Changes to a minibinder against a ricin B lectin domain-containing protein

The target was a ricin B lectin domain-containing protein from Nocardiopsis: MFVSAAAACATAIGIMPAPSASASVVDIGESEYQIAFEKTGAKMTPWSGSTERTAIRVWPDDRAGMEWAVSRIGVNLGHTTYEIRNLRSDLCLQPMYGVTESGRRIEQAPCDERRTQRWHVEHVGGPAFQIIPLNNTYLAITPESPTATKSFLKLDYRNPIDPDYRWDFRPTIQPV

The starting binder had 78 residues: MKETYKIGLYTFNVTGDRELTKKEKKALKKVMKKAIKYYEKKFGEKEQQFWISFDSSSNSFYVSFIVDNVLYPLRYKA

Predicted complex (target, then binder):
């Protein structure tokens, strides 16, 4: 004869821990960064250091145009979306001509509030993030030549463990 | 290069675009101590993992750690 009625239900009624915050999203935090490709250390910059609309590439040495302001601009499916604005040109990161597709190069263009300039910055382990366009979350920014220290960037199909999609956001100012 | 260091409660996963010189290794030790000071000021003496990336072109160590799903990125000159 079993008289322990408390054992039958006690665990089912208790306070369930919320899904771990570690199971959700690590926030990048709004700040000013150099955005470095983890494999090579090369950093995002406009072609030729331009302050005009142009393609973005990675380059191995520090040069003008390598500082980017990352700002919260919205939410998509419960996840923060960011604007990524070049501090030299005052232009925003987007797929070239605002077309979100596999193989599309990346540019800086006049900032607007369109979805094509909105990015998820998704943590993928260690210090690294993937930079994912709002309009197609199967894609992320990768170099066209991921072993080269000088390369244009493109969107292509990602997975969380592919090292070709890992970006380190290196602070240009210390957080307080 | 890839190296792991332990200092007390703290693990440092260090990478870089090339092997460190003797001077840079001395700088790395100072950087690890500074990162520990920064961490302990905010969070106390608790086990923590850090990532450090050395970049020869900027002569800098970039340090990151995560607490409560917030990334804390720091920069120290070599």
């Amino acid at each position: 004869m079993f008289v322990s009625a408390a054992a039958a239900c006690a665990t089912a009624i208790g306070i369930m821990p919320a899904p771990s915050a570690s199971a959700s999203v690590v926030d990048i935090g709004e700040s000013e960064y150099q955005i470095a490709f983890e494999k090579t250390g090369a950093k995002m910059t406009p072609w030729s250091g331009s302050t005009e609309r142009t393609a973005i590439r990675v380059w191995p040495d520090d040069r003008a145009g390598m500082e980017w302001a990352v700002s919260r601009i919205g939410v998509n499916l419960g996840h923060t979306t960011y604007e990524i604005r070049n501090l030299r040109s005052d232009l925003c990161l987007q797929p070239m001509y605002g077309v979100t597709e596999s193989g599309r190069r990346i540019e800086q263009a006049p900032c607007d509030e369109r979805r094509t300039q909105r990015w998820h910055v998704e943590h993928v382990g260690g210090p690294a993030f993937q930079i994912i366009p709002l309009n197609n979350t199967y894609l992320a920014i990768t170099p066209e030549s991921p072993t080269a220290t000088k390369s244009f960037l493109k969107l292509d199909y990602r997975n969380p463990i592919d090292p070709d999609y890992r970006w380190d956001f290196r602070p240009t100012i210390q957080p307080v | 290069m890839k190296e792991t260091y332990k200092i007390g409660l703290y693990t440092f996963n260090v990478t870089g675009d090339r092997e460190l010189t003797k001077k840079e290794k001395k700088a790395l030790k100072k950087v690890m101590k500074k990162a520990i000071k920064y961490y302990e000021k905010k969070f106390g003496e608790k086990e923590q993992q850090f990532w450090i990336s050395f970049d020869s072109s900027s002569n800098s160590f970039y340090v990151s750690f995560i607490v409560d799903n917030v990334l804390y990125p720091l920069r120290y000159k070599a």

Binding was never measured; all structures and outcomes here are computed predictions.

The first mutant was D17E/V70L. The binder's D17, in a loop, had no steady target contact, and V70, in strand 5, grazed target D27. The mutant was predicted to associate more readily than the starting design and became the running best. E17 brushed target T40, while L70 packed against target D27. Leucine's longer reach may have helped, although neither change was tested alone.

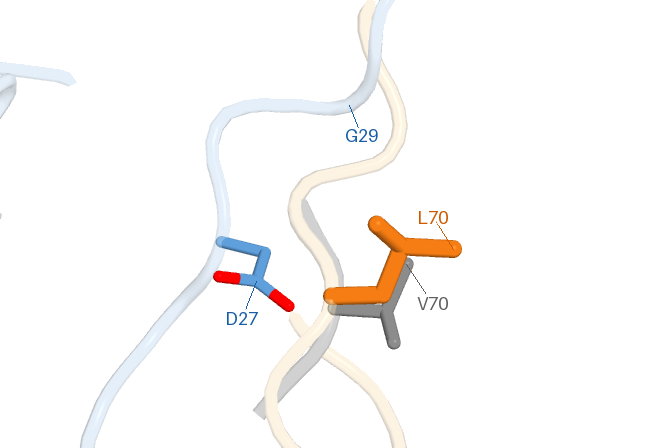
V70L beside target D27 and G29, with the old side chain gray, the new one orange and target residues blue. Throughout, dashed lines are the polar contacts of just the one model drawn; the discussion ignores those that don't recur across predictions.

Y62W/I66M/N69M changed strand 4 and the following loop. Y62 had rested on target R170 and P171, and I66 on target V26 and H123. N69 had touched target V25 and hydrogen-bonded to target S24 and, backbone to backbone, D27. The combination appeared highly detrimental to predicted binding and was dropped. No reliable bound arrangement emerged, leaving the cause unclear.

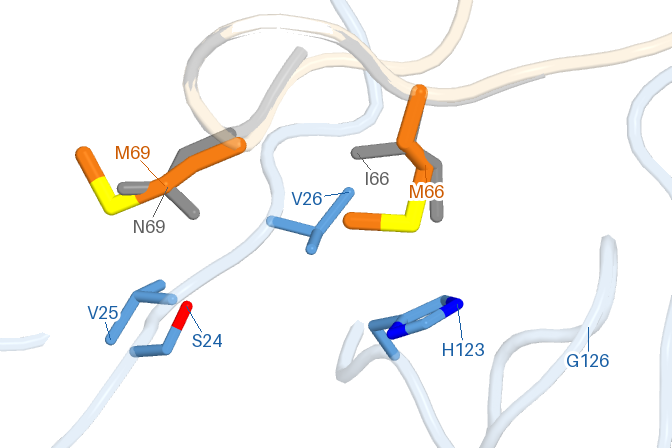
N69M and I66M laid onto the earlier design's pose, near target S24, V25, V26 and H123.

D55S replaced a strand 3 aspartate that formed salt bridges with target K43 and R170. It weakened predicted binding and was not kept. Serine only grazed target R170, suggesting that these two positive side chains favored a negative partner.

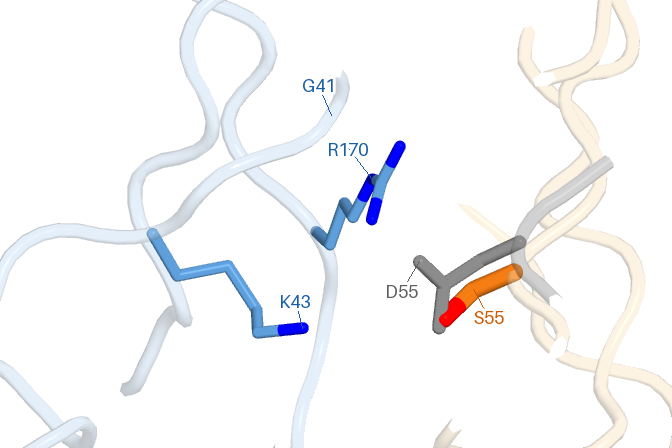
D55S with target G41, K43 and R170.

In I66S/K77E, the old isoleucine lay against target V26 and H123, while K77, in strand 5, had no steady partner. Predicted affinity fell sharply, and the running best stood. S66 still touched target V26, and E77 found no partner. Losing hydrophobic bulk at 66 was a plausible cause, though the charge reversal could have contributed.

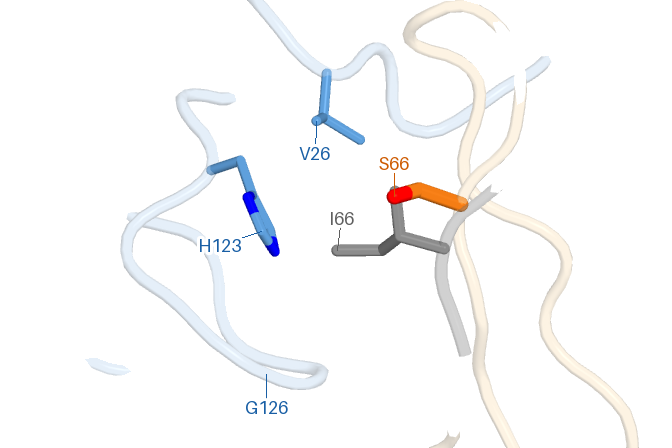
I66S with target V26, H123 and G126.

S53H/L70E altered a strand 3 serine that brushed target D168 and R170, and the leucine resting on target D27. The mutant was predicted to associate far less readily and was discarded. It could not be placed with confidence, so repulsion between E70 and target D27 remained a guess.

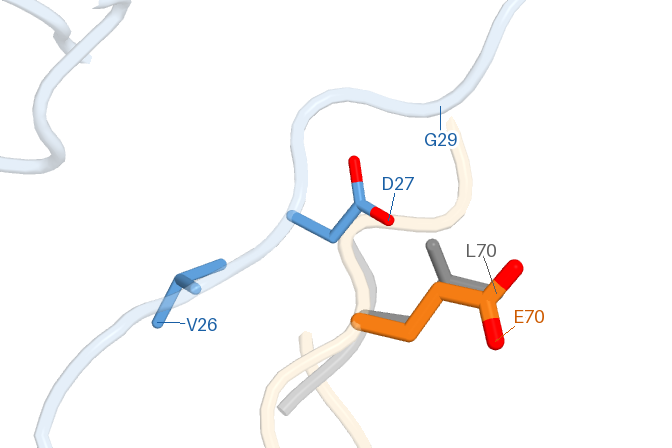
L70E with target V26, D27 and G29.

K42R/S57Y/R75A spanned three regions. K42, in helix 1, had no steady contact, loop residue S57 hydrogen-bonded to target K43, and R75, in strand 5, skimmed target P171, Q174 and P175. The set appeared beneficial to predicted binding and was carried forward. R42 remained unengaged, Y57 lay against target P60 and D61, and A75 settled on target P171, which binder Y62 stopped touching. Both the ring's broad surface and alanine's compact fit may have helped.

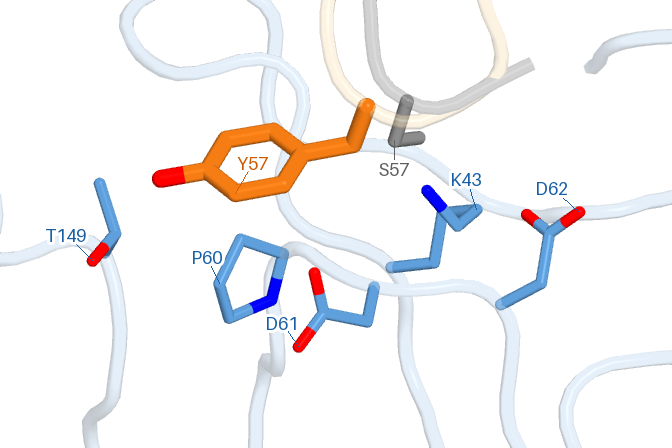
S57Y with target K43, P60, D61 and D62.

S53F/P73V replaced the serine near target D168 and R170 and a strand 5 proline that sat on target P171. It greatly weakened modelled binding and was set aside. Without a dependable pose, crowding by phenylalanine could not be distinguished from loss of proline's shape and rigidity.

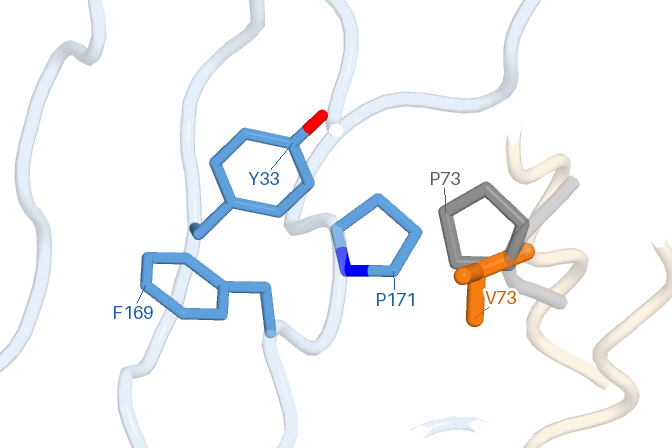
P73V with target Y33, F169 and P171.

L70Y/A75I/Y76F changed strand 5 residues that contacted target D27, P171 and P175, respectively. It was predicted to lower affinity and was not retained. Y70 lay on target G29 instead, and F76 only grazed target Q174. I75 packed against target P171 and Q174, its backbone hydrogen-bonding to the latter, while binder L71 and L74 gained contacts with target P127 and Q174. The additions apparently did not make up for the original fit.

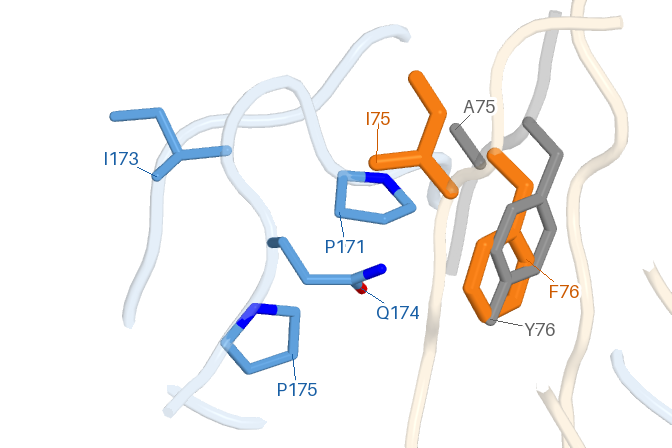
A75I and Y76F with target P171, I173, Q174 and P175.

In Y57S/L70E/A75R, the outgoing tyrosine touched target P60 and D61, the leucine target D27, and the alanine target P171. The mutant was expected to associate much less readily, leaving the running best unchanged. S57 regained its hydrogen bond to target K43, and the R75 backbone bonded to target Q174, but E70 merely skimmed target V26 and D27. Lost packing and two neighboring acids were both plausible costs.

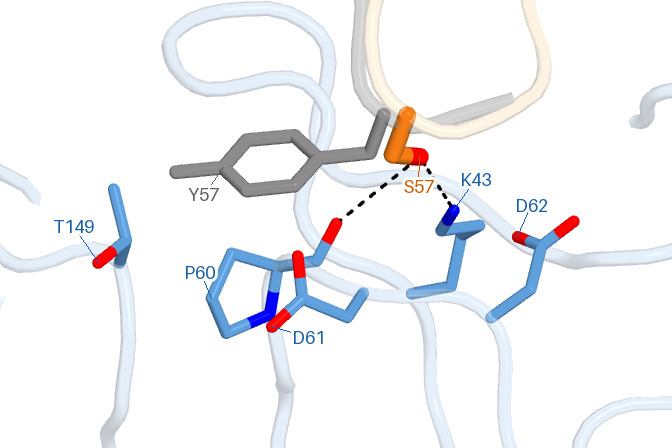
Y57S with target K43, P60, D61 and D62.

Next came E17D/N69H/Y76R. E17 had brushed target T40, N69 had touched target V25 and shared a backbone hydrogen bond with target D27, and Y76 had rested on target P175. The changes appeared very harmful to predicted binding and were dropped. D17 still brushed target T40, H69 kept the backbone bond but packed against target S24 instead, and R76 had no steady contact. The altered packing at 69 or 76 seemed the likelier cause.

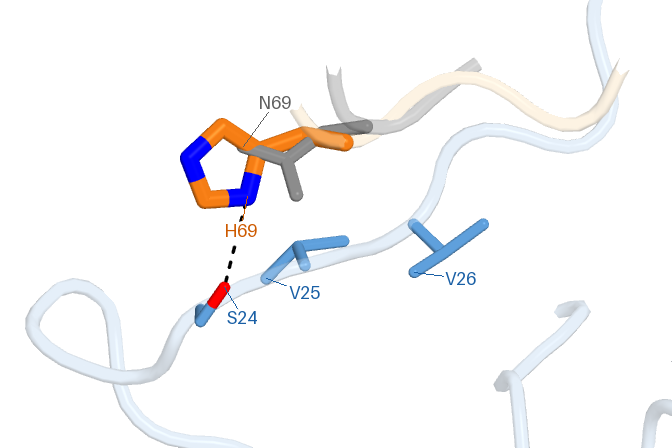
N69H with target S24, V25 and V26.

N69T/P73I replaced the asparagine beside target V25 and D27 and the proline on target P171. It severely weakened computed binding and was discarded. No trustworthy pose was available to explain why, although branching near the backbone might have disturbed this loop and strand.

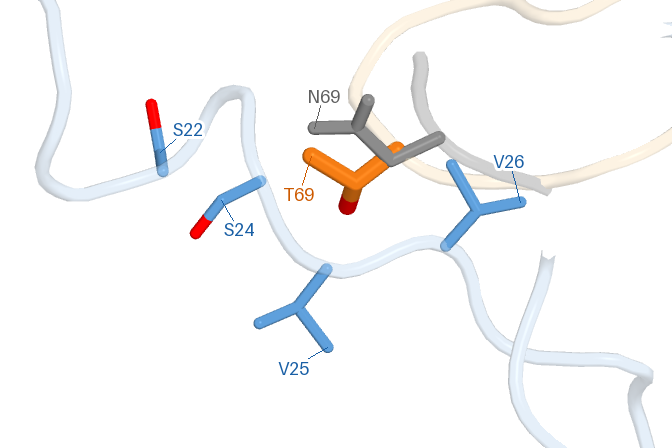
N69T with target S22, S24, V25 and V26.

A75H changed only the alanine lying against target P171. Predicted affinity decreased, so alanine stayed. H75 lost that packing, though its backbone hydrogen-bonded to target Q174. Binder L74 also reached target Q174, and binder Y38 bonded to the backbone of target P175. As the arginine and isoleucine mutants had hinted, a small side chain seemed to fit better here.

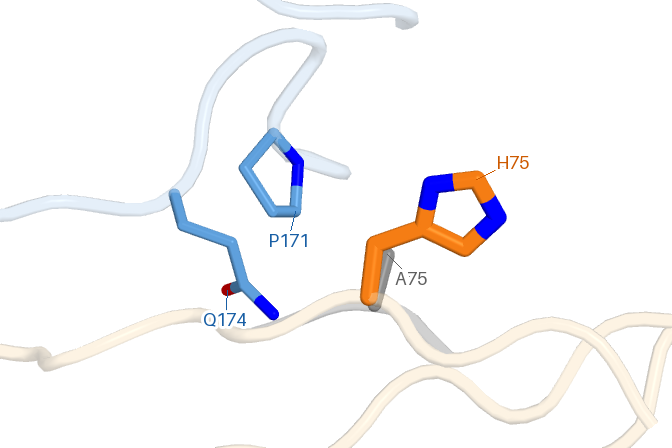
A75H near target P171 and Q174, with the old binder laid onto the new pose.

E17D/Y38F/D55E involved the glutamate grazing target T40, a helix 1 tyrosine without steady contact, and the aspartate bridging target K43 and R170. The mutant was predicted to associate less readily and was not kept. D17 lost its light contact, F38 met target P175, and E55 preserved both salt bridges. These contacts did not clearly explain the decline.

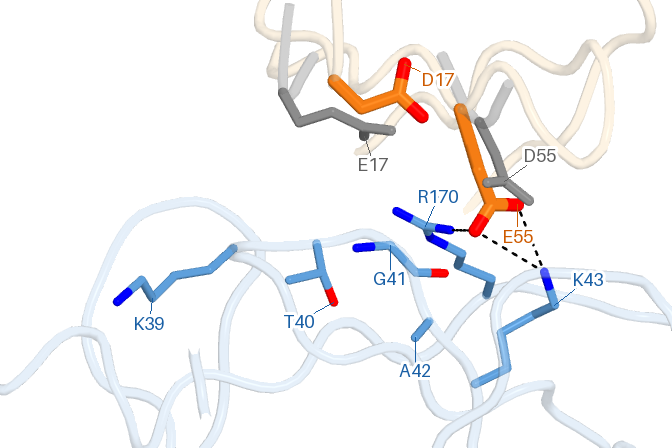
D55E and E17D with target T40, K43 and R170.

S64W replaced a strand 4 serine that scarcely reached target P127. It appeared beneficial to predicted binding and joined the running best. Tryptophan spread across target P127, D168 and R170 and hydrogen-bonded to the backbone of target F169. Binder D55 gained packing against target R170, while I66 lost contact with target H123. The indole probably filled space that serine had left empty, offering both a broad face and a hydrogen-bond donor.

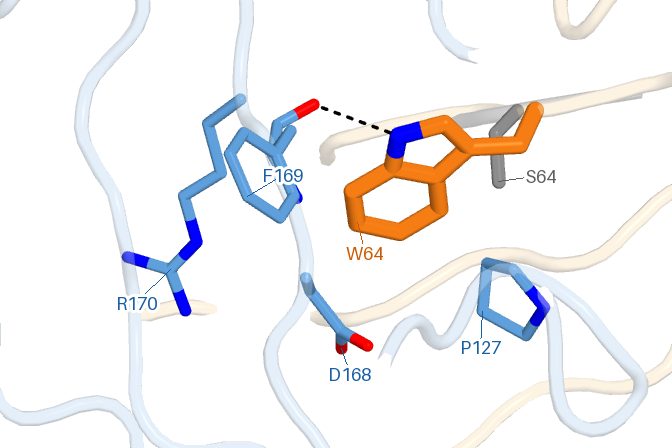
S64W with target P127, D168, F169 and R170.

Y72F removed the hydroxyl from a strand 5 tyrosine with no steady target contact. It left predicted binding about as it was, and tyrosine was retained. F72 was equally unengaged, which probably explained the indifference.

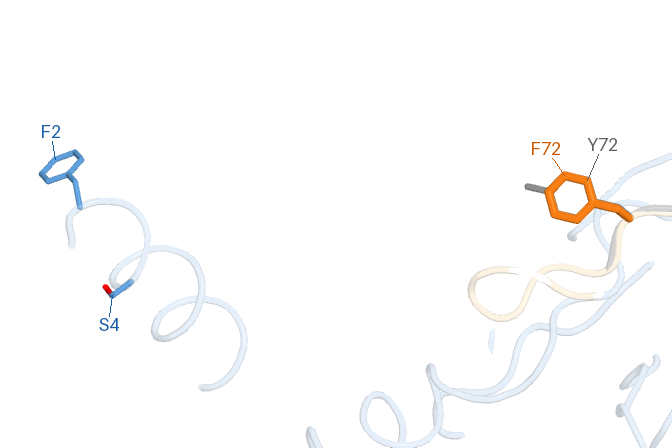
Y72F with target F2 and S4.

Y57N/W64S exchanged the tyrosine on target P60 and D61 and the tryptophan contacting target P127, D168, F169 and R170. Predicted affinity dropped steeply, so both rings stayed. N57 hydrogen-bonded to the backbone of target P60, S64 only grazed target P127, and D55 lost its packing against target R170. Small polar groups apparently could not replace the aromatic surfaces.

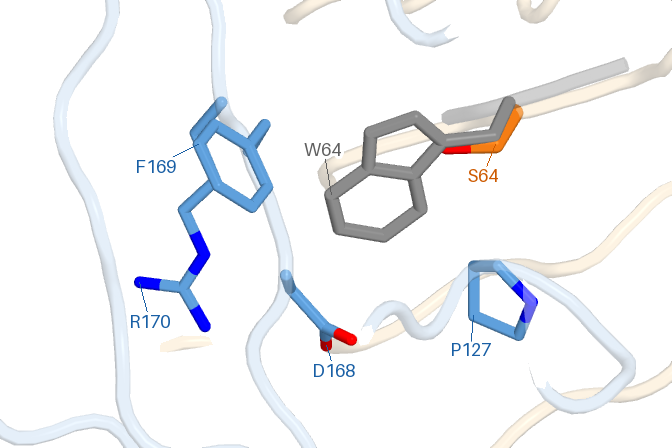
W64S with target P127, D168, F169 and R170.

In Y38F/L71P, the old tyrosine had no steady partner, whereas L71, in strand 5, touched target F129 and shared a backbone hydrogen bond with target D27. The mutant was predicted to associate far less readily and was dropped. The binder shifted: F38 brushed target P175, P71 lay against target V26, D27 and I28, and W64 left target D168, F169 and R170 for H123, G126 and F129. Proline lacks an amide hydrogen, so broken backbone pairing was a likely cause.

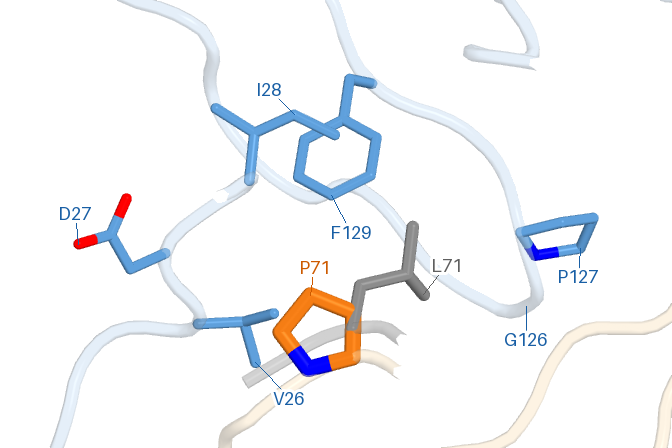
L71P with target V26, D27, I28 and F129.

S53K/Y72H changed the serine grazing target R170 and the unengaged tyrosine. It was predicted to roughly preserve affinity and was not adopted. K53 formed a salt bridge with target D168 and hydrogen-bonded to the backbone of target E38, but repulsion from nearby target R170 may have offset those gains. H72 made no steady contact.

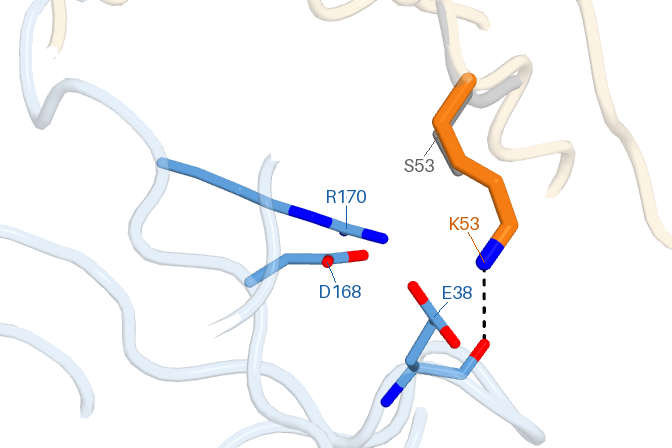
S53K with target E38, D168 and R170.

The best design overall carried D17E/K42R/S57Y/S64W/V70L/R75A and was predicted, with a confident interface, to bind far better than the start: MKETYKIGLYTFNVTGERELTKKEKKALKKVMKKAIKYYEKRFGEKEQQFWISFDSYSNSFYVWFIVDNLLYPLAYKA

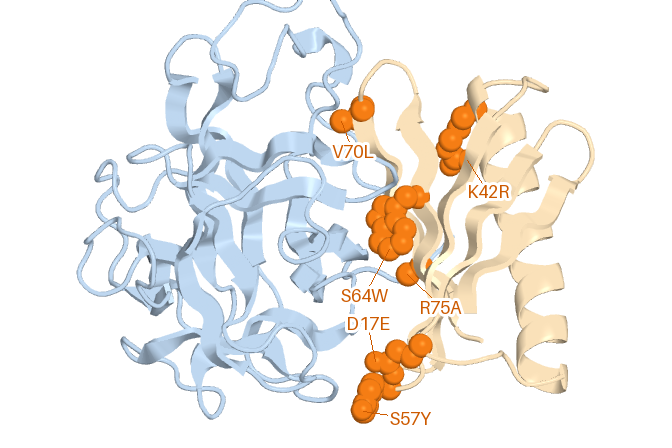
The final complex, with the target pale blue, the binder pale orange and side chains differing from the start as orange spheres.

For this target, the predictions favored tryptophan at binder position 64, spanning target P127, D168 and R170, and aspartate at 55, between target K43 and R170. Single changes supported both, as well as alanine over histidine at 75, against target P171. Combined changes pointed to tyrosine at 57, on target P60 and D61, and leucine at 70, on target D27.

The favored interface also kept binder W51 on target G126 and P127, Y62 on target R170, I66 on target V26 and P73 on target P171, with binder N69 and L71 pairing with the backbone of target D27. The predictions argued against neutralizing 55 or enlarging 75 and, on evidence from combined changes only, against glutamate at 70, proline at 71, serine at 66, or replacing N69, P73 or Y76.